Designing a nanobody against a YecA family protein

The target is a YecA family protein from Pseudomonadota, possibly a single domain of it: MNKGVLAQATVRASEALDAVYRAFEMPAPSRIEGCPCCIDTRGTDVLLATPLREISGMALWRYVSGAFLTVGDEQDFRYLLPRILDVSVSDPANANNPEIVLGKLSLAGWDSWPPHEKAVIEMFVGAWFELALASDLAEADEGWIGWDAESVLCGAARAGVQLDRWLLRLAAPDAAPVLANIRDRFPRKPSGFWEDVPCAFHAVRVFLDQGRA

The starting nanobody, numbered sequentially along its chain: DVQLVESGGGLVQPGGSLRLSCAYSGSTFGLRHFDWYRQAPGKERELVAGIRSYSLYYADSTNYADSVKGRFTISRDSAKNTVYLQMNSLKPEDTAVYYCNALKFSLEGITDYWGQGTQVTVSS

Predicted structure:
């Protein structure tokens, strides 16, 4: 395994994340609205009282889990988005996982956002995938079966990102150990987070079936 | 800023069982890799079992040293901030100090943490 590749991917993800912070820099909203029966349990005061870069993953999860269902709107989501992405990439073992976080982009209607904002998010998600792949490759060298690349791939699909380039990346020889692991475990029919994106699931299923022995 | 405390060691007869616990506390954000190591007198520290968490929505990944496969089981209870090593069918060769190790991941790097160890003695 090349630990230098993982280190480089980490730097690139950090730089792309800083670009997201800059593109979405805005004043904190004065309040976050929500369902009256639930809003007091979401900890929204903490989110507005804490500097953006210091909000904890646990505090964010109380908001993210209900975003666009019981709490929040597009304005507060855009304010929190850089930190939501930051926490998700930094702590993949928590509930702020790529599938949920990137799915919220679709609920926010991000495909209609200004082109420069979309471009910055797409660049970050691409850097995130490369980091996830590098992490899984490092894990594979040590005899572990990681989920990071598959998780980000599913999140990207749920955000409406086209997967063609990413599937081509997985087909590269250097990604072979990770592709093999995905082939061994990828479901035959859409399940879990893939249920919302059956066309993207099918494209992945077809790709994985090519070249099978 | 991360503390690991092992417990559950002791003296047990061959064929017996023990369950080791590793309680973790402090700044636990980013902890996803946990390993149990052991060190017998006069020998090098060796990996016994490991667990990797990738998402609350996917099964944890586990690996075992060949010498303990089928006898030991590693598991994690995130609600209790604890990792377990269930040791069954214990043999005298399993006698060692057992250490918990954790890796914390961030965009700033990887940091590892160690507990002080717990003694396991398998003897008639």
């Amino acid at each position: 395994m090349n630990k230098g590749v993982l280190a480089q991917a980490t730097v690139r993800a950090s730089e792309a994340l800083d670009a997201v912070y800059r593109a979405f820099e805005m004043p904190a909203p004065s309040r976050i609205e929500g369902c009256p029966c639930c809003i007091d349990t979401r900890g929204t005061d903490v989110l507005l009282a804490t500097p953006l870069r210091e909000i904890s993953g646990m505090a964010l999860w109380r908001y993210v889990s209900g975003a666009f269902l019981t709490v929040g709107d597009e304005q507060d989501f855009r304010y929190l988005l850089p930190r939501i992405l930051d926490v998700s990439v930094s702590d993949p073992a928590n509930a702020n996982n790529p599938e949920i976080v990137l799915g919220k982009l679709s609920l926010a209607g991000w495909d209609s956002w200004p082109p420069h904002e979309k471009a910055v998010i797409e660049m970050f998600v691409g850097a995130w995938f490369e980091l996830a792949l590098a992490s899984d490759l490092a894990e594979a060298d040590e005899g572990w079966i990681g989920w990071d690349a598959e998780s980000v791939l599913c999140g990207a699909a749920r955000a409406g990102v086209q997967l063609d380039r990413w599937l081509l990346r997985l087909a590269a020889p250097d990604a072979a150990p990770v592709l093999a692991n995905i082939r061994d475990r990828f479901p035959r029919k859409p399940s879990g987070f893939w249920e919302d994106v059956p066309c993207a699931f099918h494209a992945v299923r077809v790709f994985l079936d090519q070249g099978r022995a | 800023d991360v503390q690991l405390v092992e417990s559950g060691g002791g003296l047990v007869q061959p064929g017996g069982s023990l369950r080791l616990s590793c309680a973790y506390s402090g700044s636990t954000f980013g902890l996803r890799h946990f390993d149990w190591y052991r060190q017998a007198p006069g020998k090098e520290r060796e990996l016994v079992a490991g667990i990797r968490s990738y998402s609350l929505y996917y099964a944890d990944s586990t690996n075992y040293a060949d010498s303990v496969k089928g006898r030991f089981t590693i598991s994690r209870d995130s609600a209790k901030n604890t990792v377990y090593l269930q040791m069954n069918s214990l043999k005298p060769e399993d006698t060692a100090v057992y250490y918990c190790n954790a890796l914390k991941f961030s965009l700033e790097g990887i940091t590892d943490y160690w507990g002080q160890g717990t003694q396991v003695t398998v003897s008639s």

All structures and binding effects described here are computed, and none has been measured.

What happens when the starting design takes Ile51Glu+Tyr57Arg in CDR2? The modelled interaction gets much weaker, and the starting design remains the current lead. Before the mutations, Ile51 grazes the target's Trp144, while Tyr57 rests against its Asn97, Ile100 and Phe193. The variant has no reliable pose. Putting charges at two partly or wholly nonpolar positions may be costly, but their effects cannot be separated.

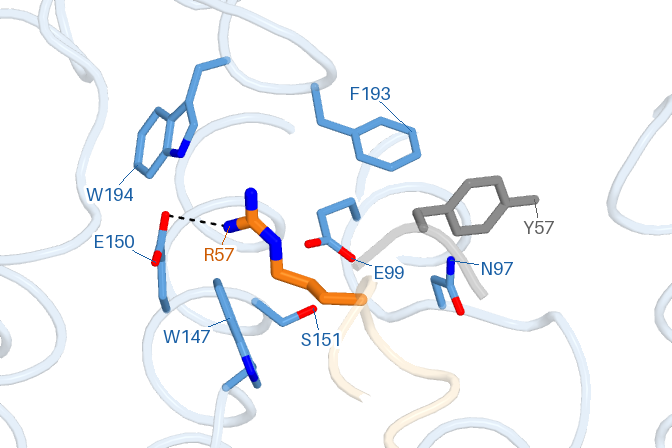
Tyr57Arg near the target's Asn97, Glu99 and Phe193, with the old side chain in gray, the new one in orange and target residues in blue. In every panel, a dashed line is a polar contact in that particular model; the text goes by what most predictions agree on, which may be fewer bonds.

How does Gly30Phe in CDR1 fare? It underperforms in silico and is dropped. The backbone of Gly30 hydrogen-bonds to the target's Asp91, whereas the variant cannot be placed with confidence. Glycine allows close approach and unusual backbone angles, and a bulky ring probably interferes with one or the other.

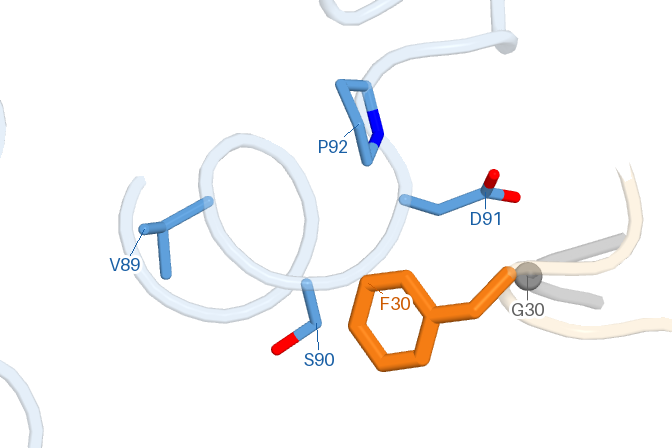
Gly30Phe laid onto the earlier design's pose, beside the target's Ser90, Asp91 and Pro92.

What does Phe29Pro+Tyr57Asp+Tyr58Phe do across CDR1 and CDR2? This design is predicted to bind much more tightly and becomes the current lead. Phe29 lay against the target's Val87, Ser90 and Asp91; proline only brushes Asp91. Asp57 keeps the contact with the target's Phe193 and gains a backbone hydrogen bond to Arg185, although it sits near the like-charged Glu99.

Tyr58 lay against the target's Trp147 and hydrogen-bonded to Glu99. Without the hydroxyl, Phe58 nestles among Trp147, Glu150, Ser151 and Arg185, and the binder's Ser55 takes over the bond to Glu99. The binder's Tyr54 also gains a hydrogen bond to the target's Ile145 backbone. CDR2 seems to settle into a better fit, though no single mutation can be given the credit.

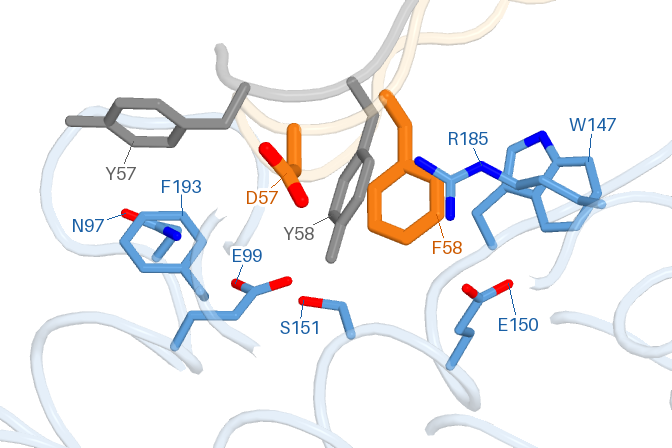
Tyr58Phe and Tyr57Asp among the target's Glu99, Trp147, Glu150, Ser151, Arg185 and Phe193.

What follows from Gly50Leu+Leu56Arg in CDR2 together with Phe105Val in CDR3? The predicted effect is strongly negative, so the current lead stays. All three original residues touch the target lightly: Gly50 at Trp144, Leu56 at Asn94, Ala95 and Asn97, and Phe105 at Ser90 and Ser135. No dependable pose emerges for the variant. Light contact need not mean spare room, and leucine may crowd the space that glycine leaves.

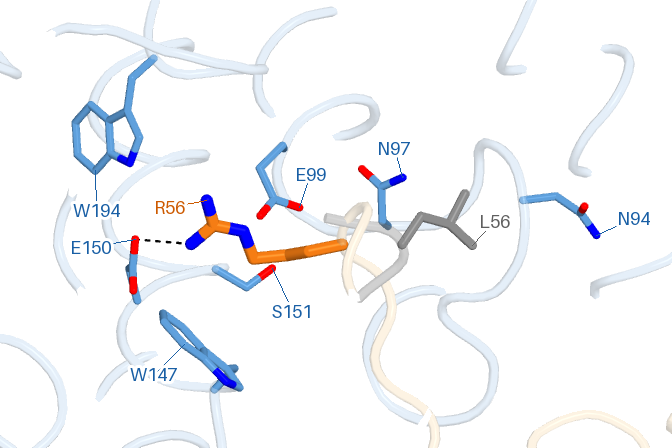
Leu56Arg near the target's Asn94, Asn97 and Glu99.

How does CDR3 respond to Ser106Gln+Leu107Gln? The design underperforms badly in silico and is set aside. Ser106 only skims the target's Thr10, but Leu107 sits in a largely nonpolar patch formed by its Ala13, Ser14, Leu17 and Val89. The variant's placement is uncertain. A polar amide is a poor match for such a patch, which makes Leu107Gln the likelier cause.

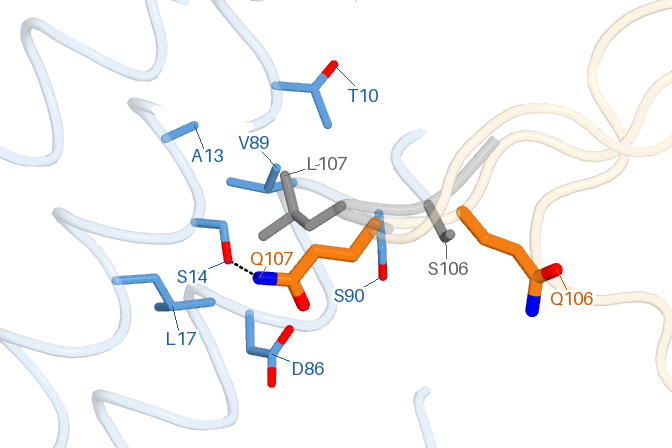
Leu107Gln and Ser106Gln by the target's Thr10, Ala13, Ser14, Leu17 and Val89.

What is the result of Gly50Ala+Phe58Ser in CDR2 with Ser106Gly in CDR3? The modelled interaction gets far weaker, and the mutations are not kept. Ala50 meets the target's Trp144 more fully than glycine did, and position 106 stays marginal. Ser58, however, makes no consistent contact where phenylalanine lay among the target's Trp147, Glu150, Ser151 and Arg185. The hydrogen bonds from the binder's Ser55 and Asp57 also vanish, suggesting that the ring anchors this stretch of loop.

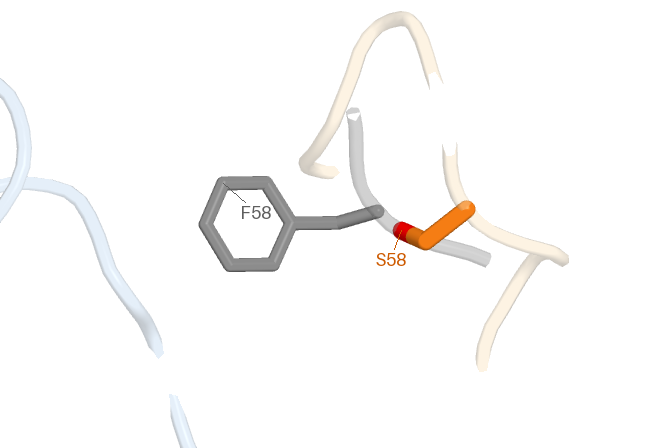
Phe58Ser with the old binder laid onto the new pose, where no target residue is near enough to be drawn.

What about Arg52Thr+Tyr54Leu+Phe58Met, all in CDR2? This design is predicted to bind far more weakly than the current lead and is discarded. Arg52 lay against the target's Trp144, Tyr54 hydrogen-bonded to Glu139 and the Ile145 backbone, and both Tyr54 and Phe58 touched Trp147. The variant yields no trustworthy pose. It removes a positive charge and two rings from a surface that is both acidic and aromatic, and any of these losses could matter.

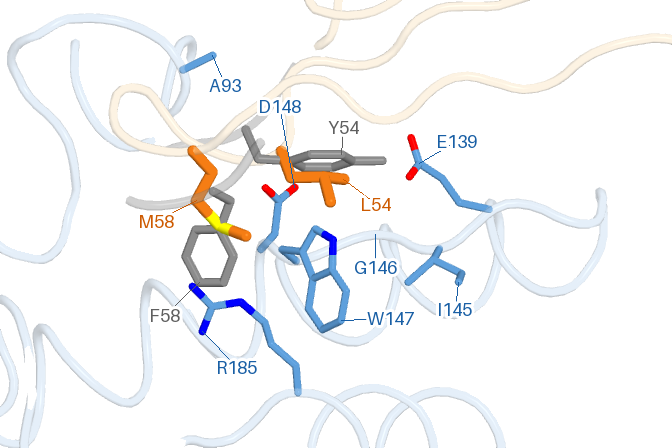
Tyr54Leu and Phe58Met laid onto the earlier design's pose, near the target's Glu139, Trp147 and Arg185.

Where does Leu56Ala in CDR2 with Phe105His in CDR3 take the design? It outperforms the current lead in silico and replaces it. Both positions are peripheral and become more so: of their earlier light contacts, Ala56 retains only the target's Asn97 and His105 only Ser90. Meanwhile, the binder's His33 and Tyr54 lose their hydrogen bonds to the target's Glu139, and Tyr54 loses its bond to the Ile145 backbone. The contacts do not explain the gain.

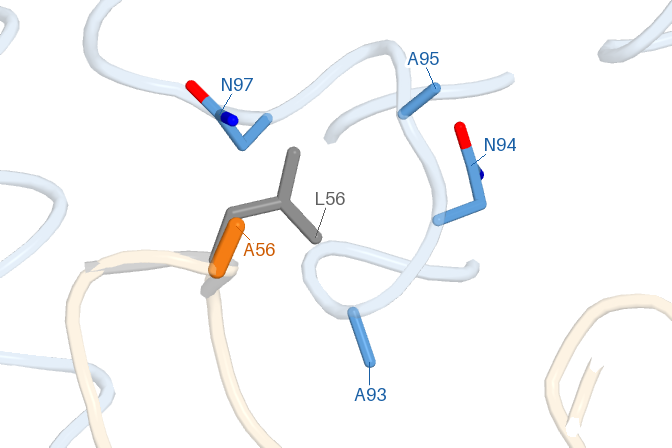
Leu56Ala beside the target's Asn94, Ala95 and Asn97.

What does His33Arg change in CDR1? The predicted effect is positive, and this design becomes the current lead. His33 simply rested against the target's Glu139. Arg33 forms salt bridges with Glu139 and Asp148 and hydrogen-bonds to Ser135. Arginine is longer than histidine and reliably charged, which probably lets it span this acidic patch. Since the mutation is made alone, the gain belongs to it.

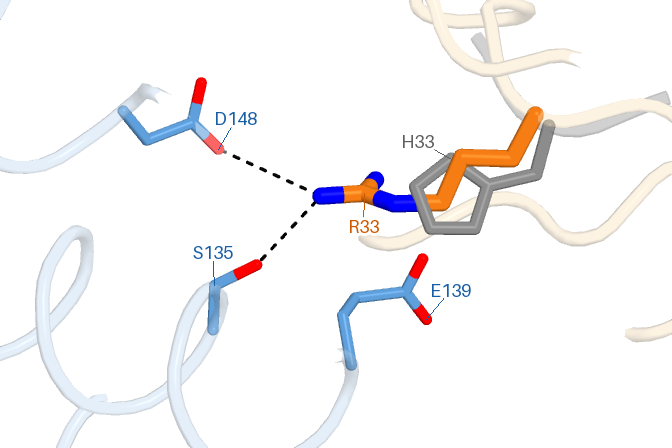
His33Arg with the target's Ser135, Glu139 and Asp148.

How does the design fare with Arg32Ser in CDR1 and Tyr54Ser in CDR2? The modelled interaction weakens sharply, leaving the current lead in place. Arg32 lay along the target's Pro92 and Ala93 and formed a salt bridge with Asp148, while Tyr54 covered Gly146, Trp147 and Asp148. The variant cannot be positioned reliably. Serine is probably too short to take over either role.

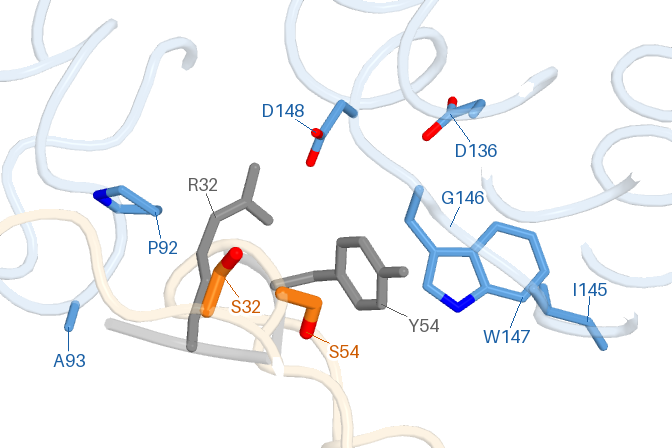
Tyr54Ser and Arg32Ser near the target's Pro92, Ala93, Trp147 and Asp148.

What comes of Arg33Thr in CDR1 with Arg52Ile+Ser55Ile in CDR2? Predicted binding is much weaker, and none of the three is carried forward. Both arginines formed salt bridges with the target's Glu139, Arg33 also reached Asp148, and Ser55 hydrogen-bonded to Glu99. No convincing pose is found. The uncharged replacements cannot form those salt bridges, a plausible reason for the decline.

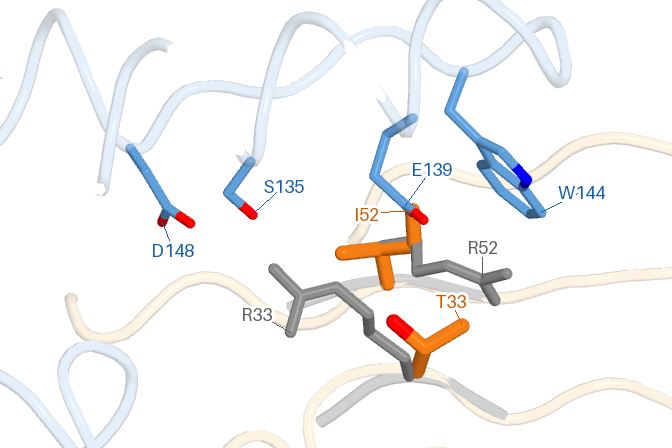
Arg33Thr and Arg52Ile laid onto the earlier design's pose, by the target's Glu139, Trp144 and Asp148.

What is the effect of Ala59Ser in CDR2 with Leu107Ile+Gly109Ala in CDR3? The design underperforms by a wide margin in silico and is dropped. Ser59 grazes the target's Trp147 as alanine did, and Ala109 loses glycine's faint contact with Thr10. Ile107 touches the target's Ala13 and Leu17 in addition to leucine's partners, Ser14 and Val89. These contacts do not account for the loss, though isoleucine's branching or the removal of glycine might strain CDR3.

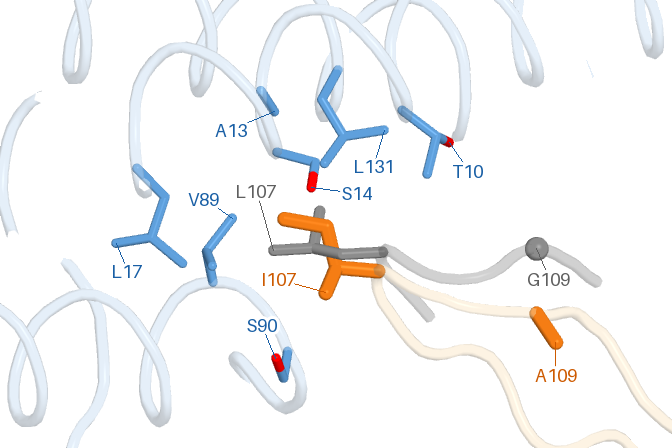
Leu107Ile and Gly109Ala near the target's Thr10, Ala13, Ser14, Leu17 and Val89.

How does Asp35Ile in CDR1 with Arg52Tyr+Ser55His in CDR2 compare? The predicted effect is heavily negative, and the current lead stands. Ile35 presses more closely on the target's Trp144 than aspartate did, and His55 keeps the bond to Glu99 while adding contacts with Asn97 and Ser151. Tyr52 still touches Glu139 and Trp144 but cannot form arginine's salt bridge. The binder's Arg33 also leaves the target's Ser135 and Asp148 for Glu142 and Trp144. The disturbed charge pairing may outweigh the added contacts.

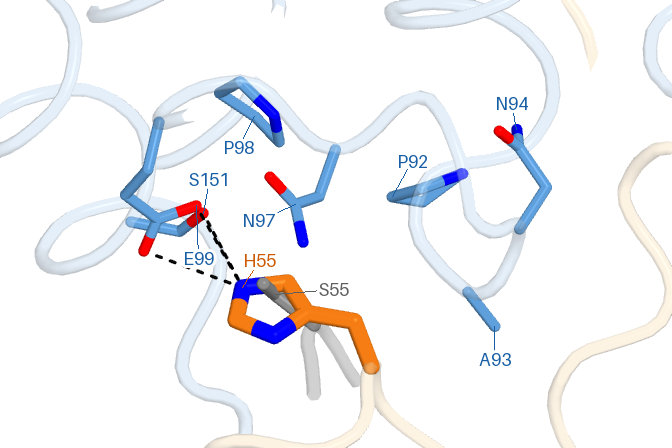
Ser55His among the target's Asn97, Glu99 and Ser151.

What does Ser55Ala do on its own in CDR2? The modelled interaction is essentially unchanged, and the current lead keeps its serine. Alanine gives up the hydrogen bond to the target's Glu99 and leans on Asn97 instead. Either that bond contributes little, as is common where water competes, or the new contact makes up for it.

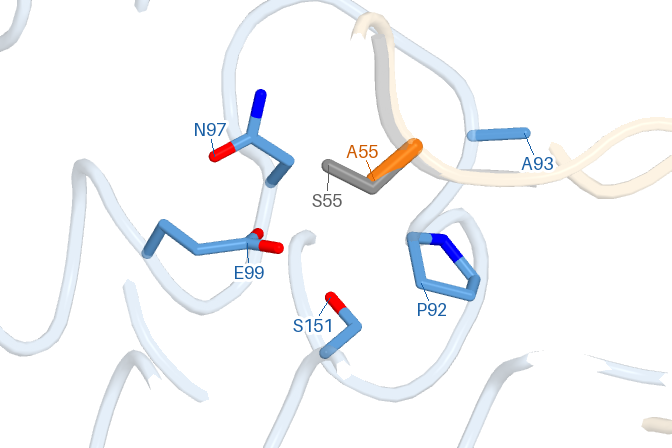
Ser55Ala beside the target's Asn97 and Glu99.

How does CDR1 take Pro29Ser+Gly30Arg? The design is predicted to bind much more weakly and is not kept. Ser29 loses proline's light touch on the target's Asp91. Arg30 only brushes that residue, forming no salt bridge and losing glycine's backbone hydrogen bond. As with Gly30Phe, a large side chain seems to upset this close approach, although losing proline's rigidity may also contribute.

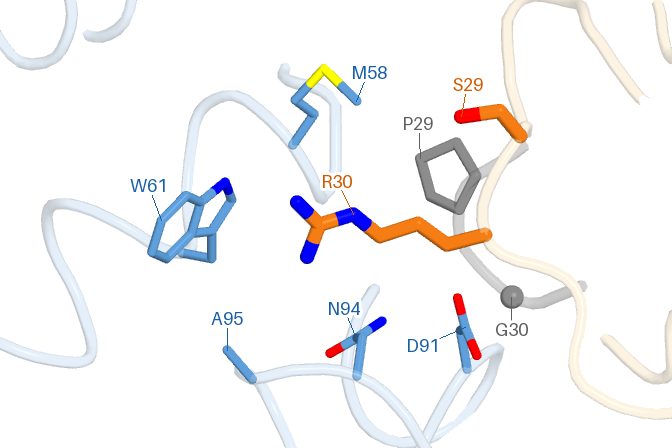
Gly30Arg and Pro29Ser near the target's Asp91, Asn94 and Ala95, with the old binder laid onto the new pose.

What happens with Arg52Tyr in CDR2 and Gly109Leu in CDR3? This pair falls far behind the current lead in silico and is discarded. Arg52 paired with the target's Glu139 and lay against Trp144, while Gly109 skimmed Thr10. The variant's pose is unresolved. Lost charge and added bulk are both possible causes, and each position has also been changed in earlier underperforming designs.

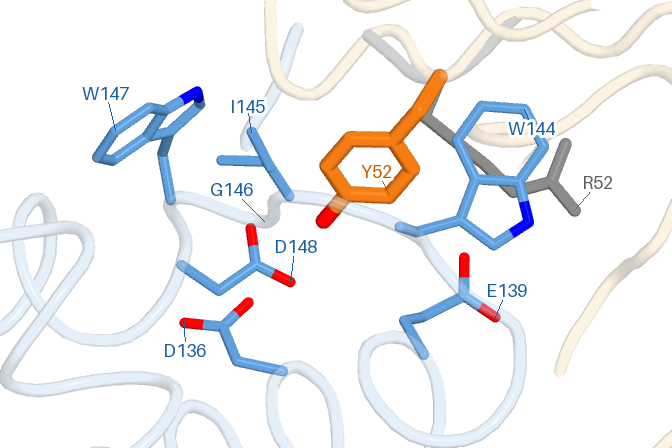
Arg52Tyr laid onto the earlier design's pose, near the target's Glu139, Trp144 and Asp148.

What does Arg32Thr in CDR1 with Leu103Tyr in CDR3 bring? The modelled interaction gets a great deal weaker, so the current lead is retained. Thr32 just reaches the target's Ala93, losing arginine's contact with Pro92 and its salt bridge with Asp148. Tyr103 has no lasting contact where leucine grazed Glu139. Position 32 loses more and is the likelier cause, in keeping with the design containing Arg32Ser.

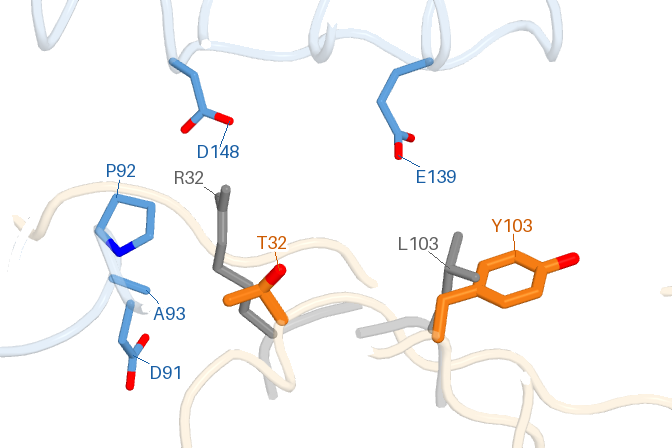
Arg32Thr and Leu103Tyr near the target's Pro92, Ala93, Glu139 and Asp148.

How does Asp35Leu fare alone in CDR1? Its predicted effect is strongly negative, and it is dropped. Leucine makes fuller contact with the target's Trp144, but the binder's Arg33 trades Ser135 and Asp148 for Glu142. The binder's Arg52 picks up Asp148, while Tyr54 loses it. Arg33 shifted similarly in the design containing Asp35Ile, so Asp35 may help orient the nearby arginines despite hardly touching the target itself.

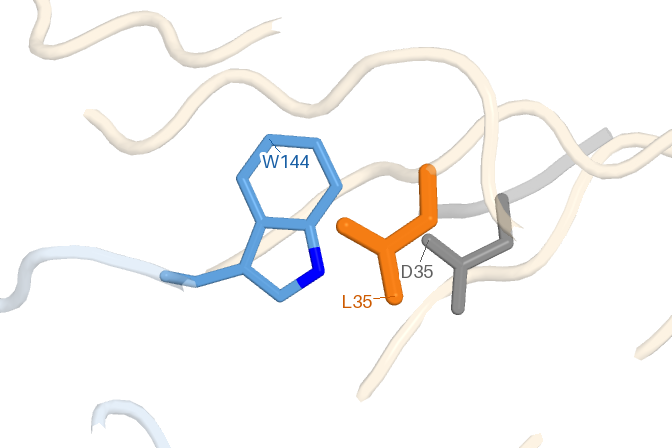
Asp35Leu next to the target's Trp144.

Which design is best overall? It is the one carrying Phe29Pro+His33Arg+Leu56Ala+Tyr57Asp+Tyr58Phe+Phe105His, which is predicted to bind far more tightly than the starting nanobody and has a confidently modelled interface.

Its sequence is: DVQLVESGGGLVQPGGSLRLSCAYSGSTPGLRRFDWYRQAPGKERELVAGIRSYSADFADSTNYADSVKGRFTISRDSAKNTVYLQMNSLKPEDTAVYYCNALKHSLEGITDYWGQGTQVTVSS

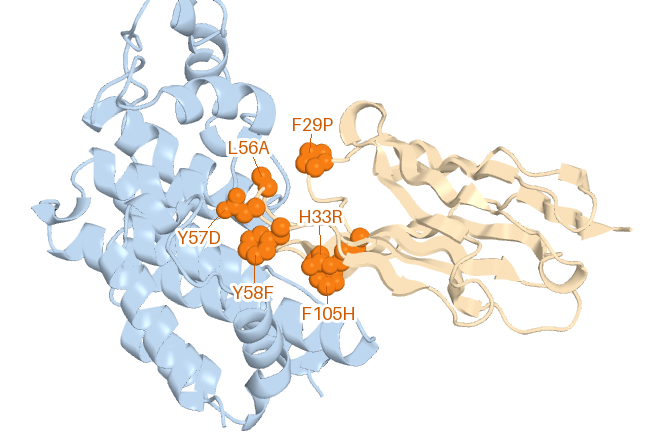
The whole final complex, with the target in pale blue, the binder in pale orange and side chains that differ from the start as orange spheres.

What does this target want from a binder? The predictions favor long, positively charged side chains facing its Glu139 and Asp148, supplied by the binder's Arg32, Arg33 and Arg52, with Asp35 as likely support. They favor aromatic rings at binder positions 54 and 58 against the target's Trp147, and leucine at 107 against its Ser14 and Val89. Among these, only Arg33 and Asp35 are tested by single mutations.

Backbone hydrogen bonds complete the modelled interface: the binder's Gly30 and Asp57 use their backbones to bind the target's Asp91 and Arg185, while framework residues Ser61 and Asn63 reach the backbone of its Ile145 and Gly143. Small side chains suffice at binder positions 55 and 56.

The predictions disfavor bulk at the binder's Gly30 and aliphatic replacements for Asp35. Combined mutations also argue against removing the arginines or rings, making position 107 polar, and enlarging Gly50 or Gly109. Extra nonpolar contact is not expected to help if it disturbs the charge pairing around the target's Glu139 and Asp148.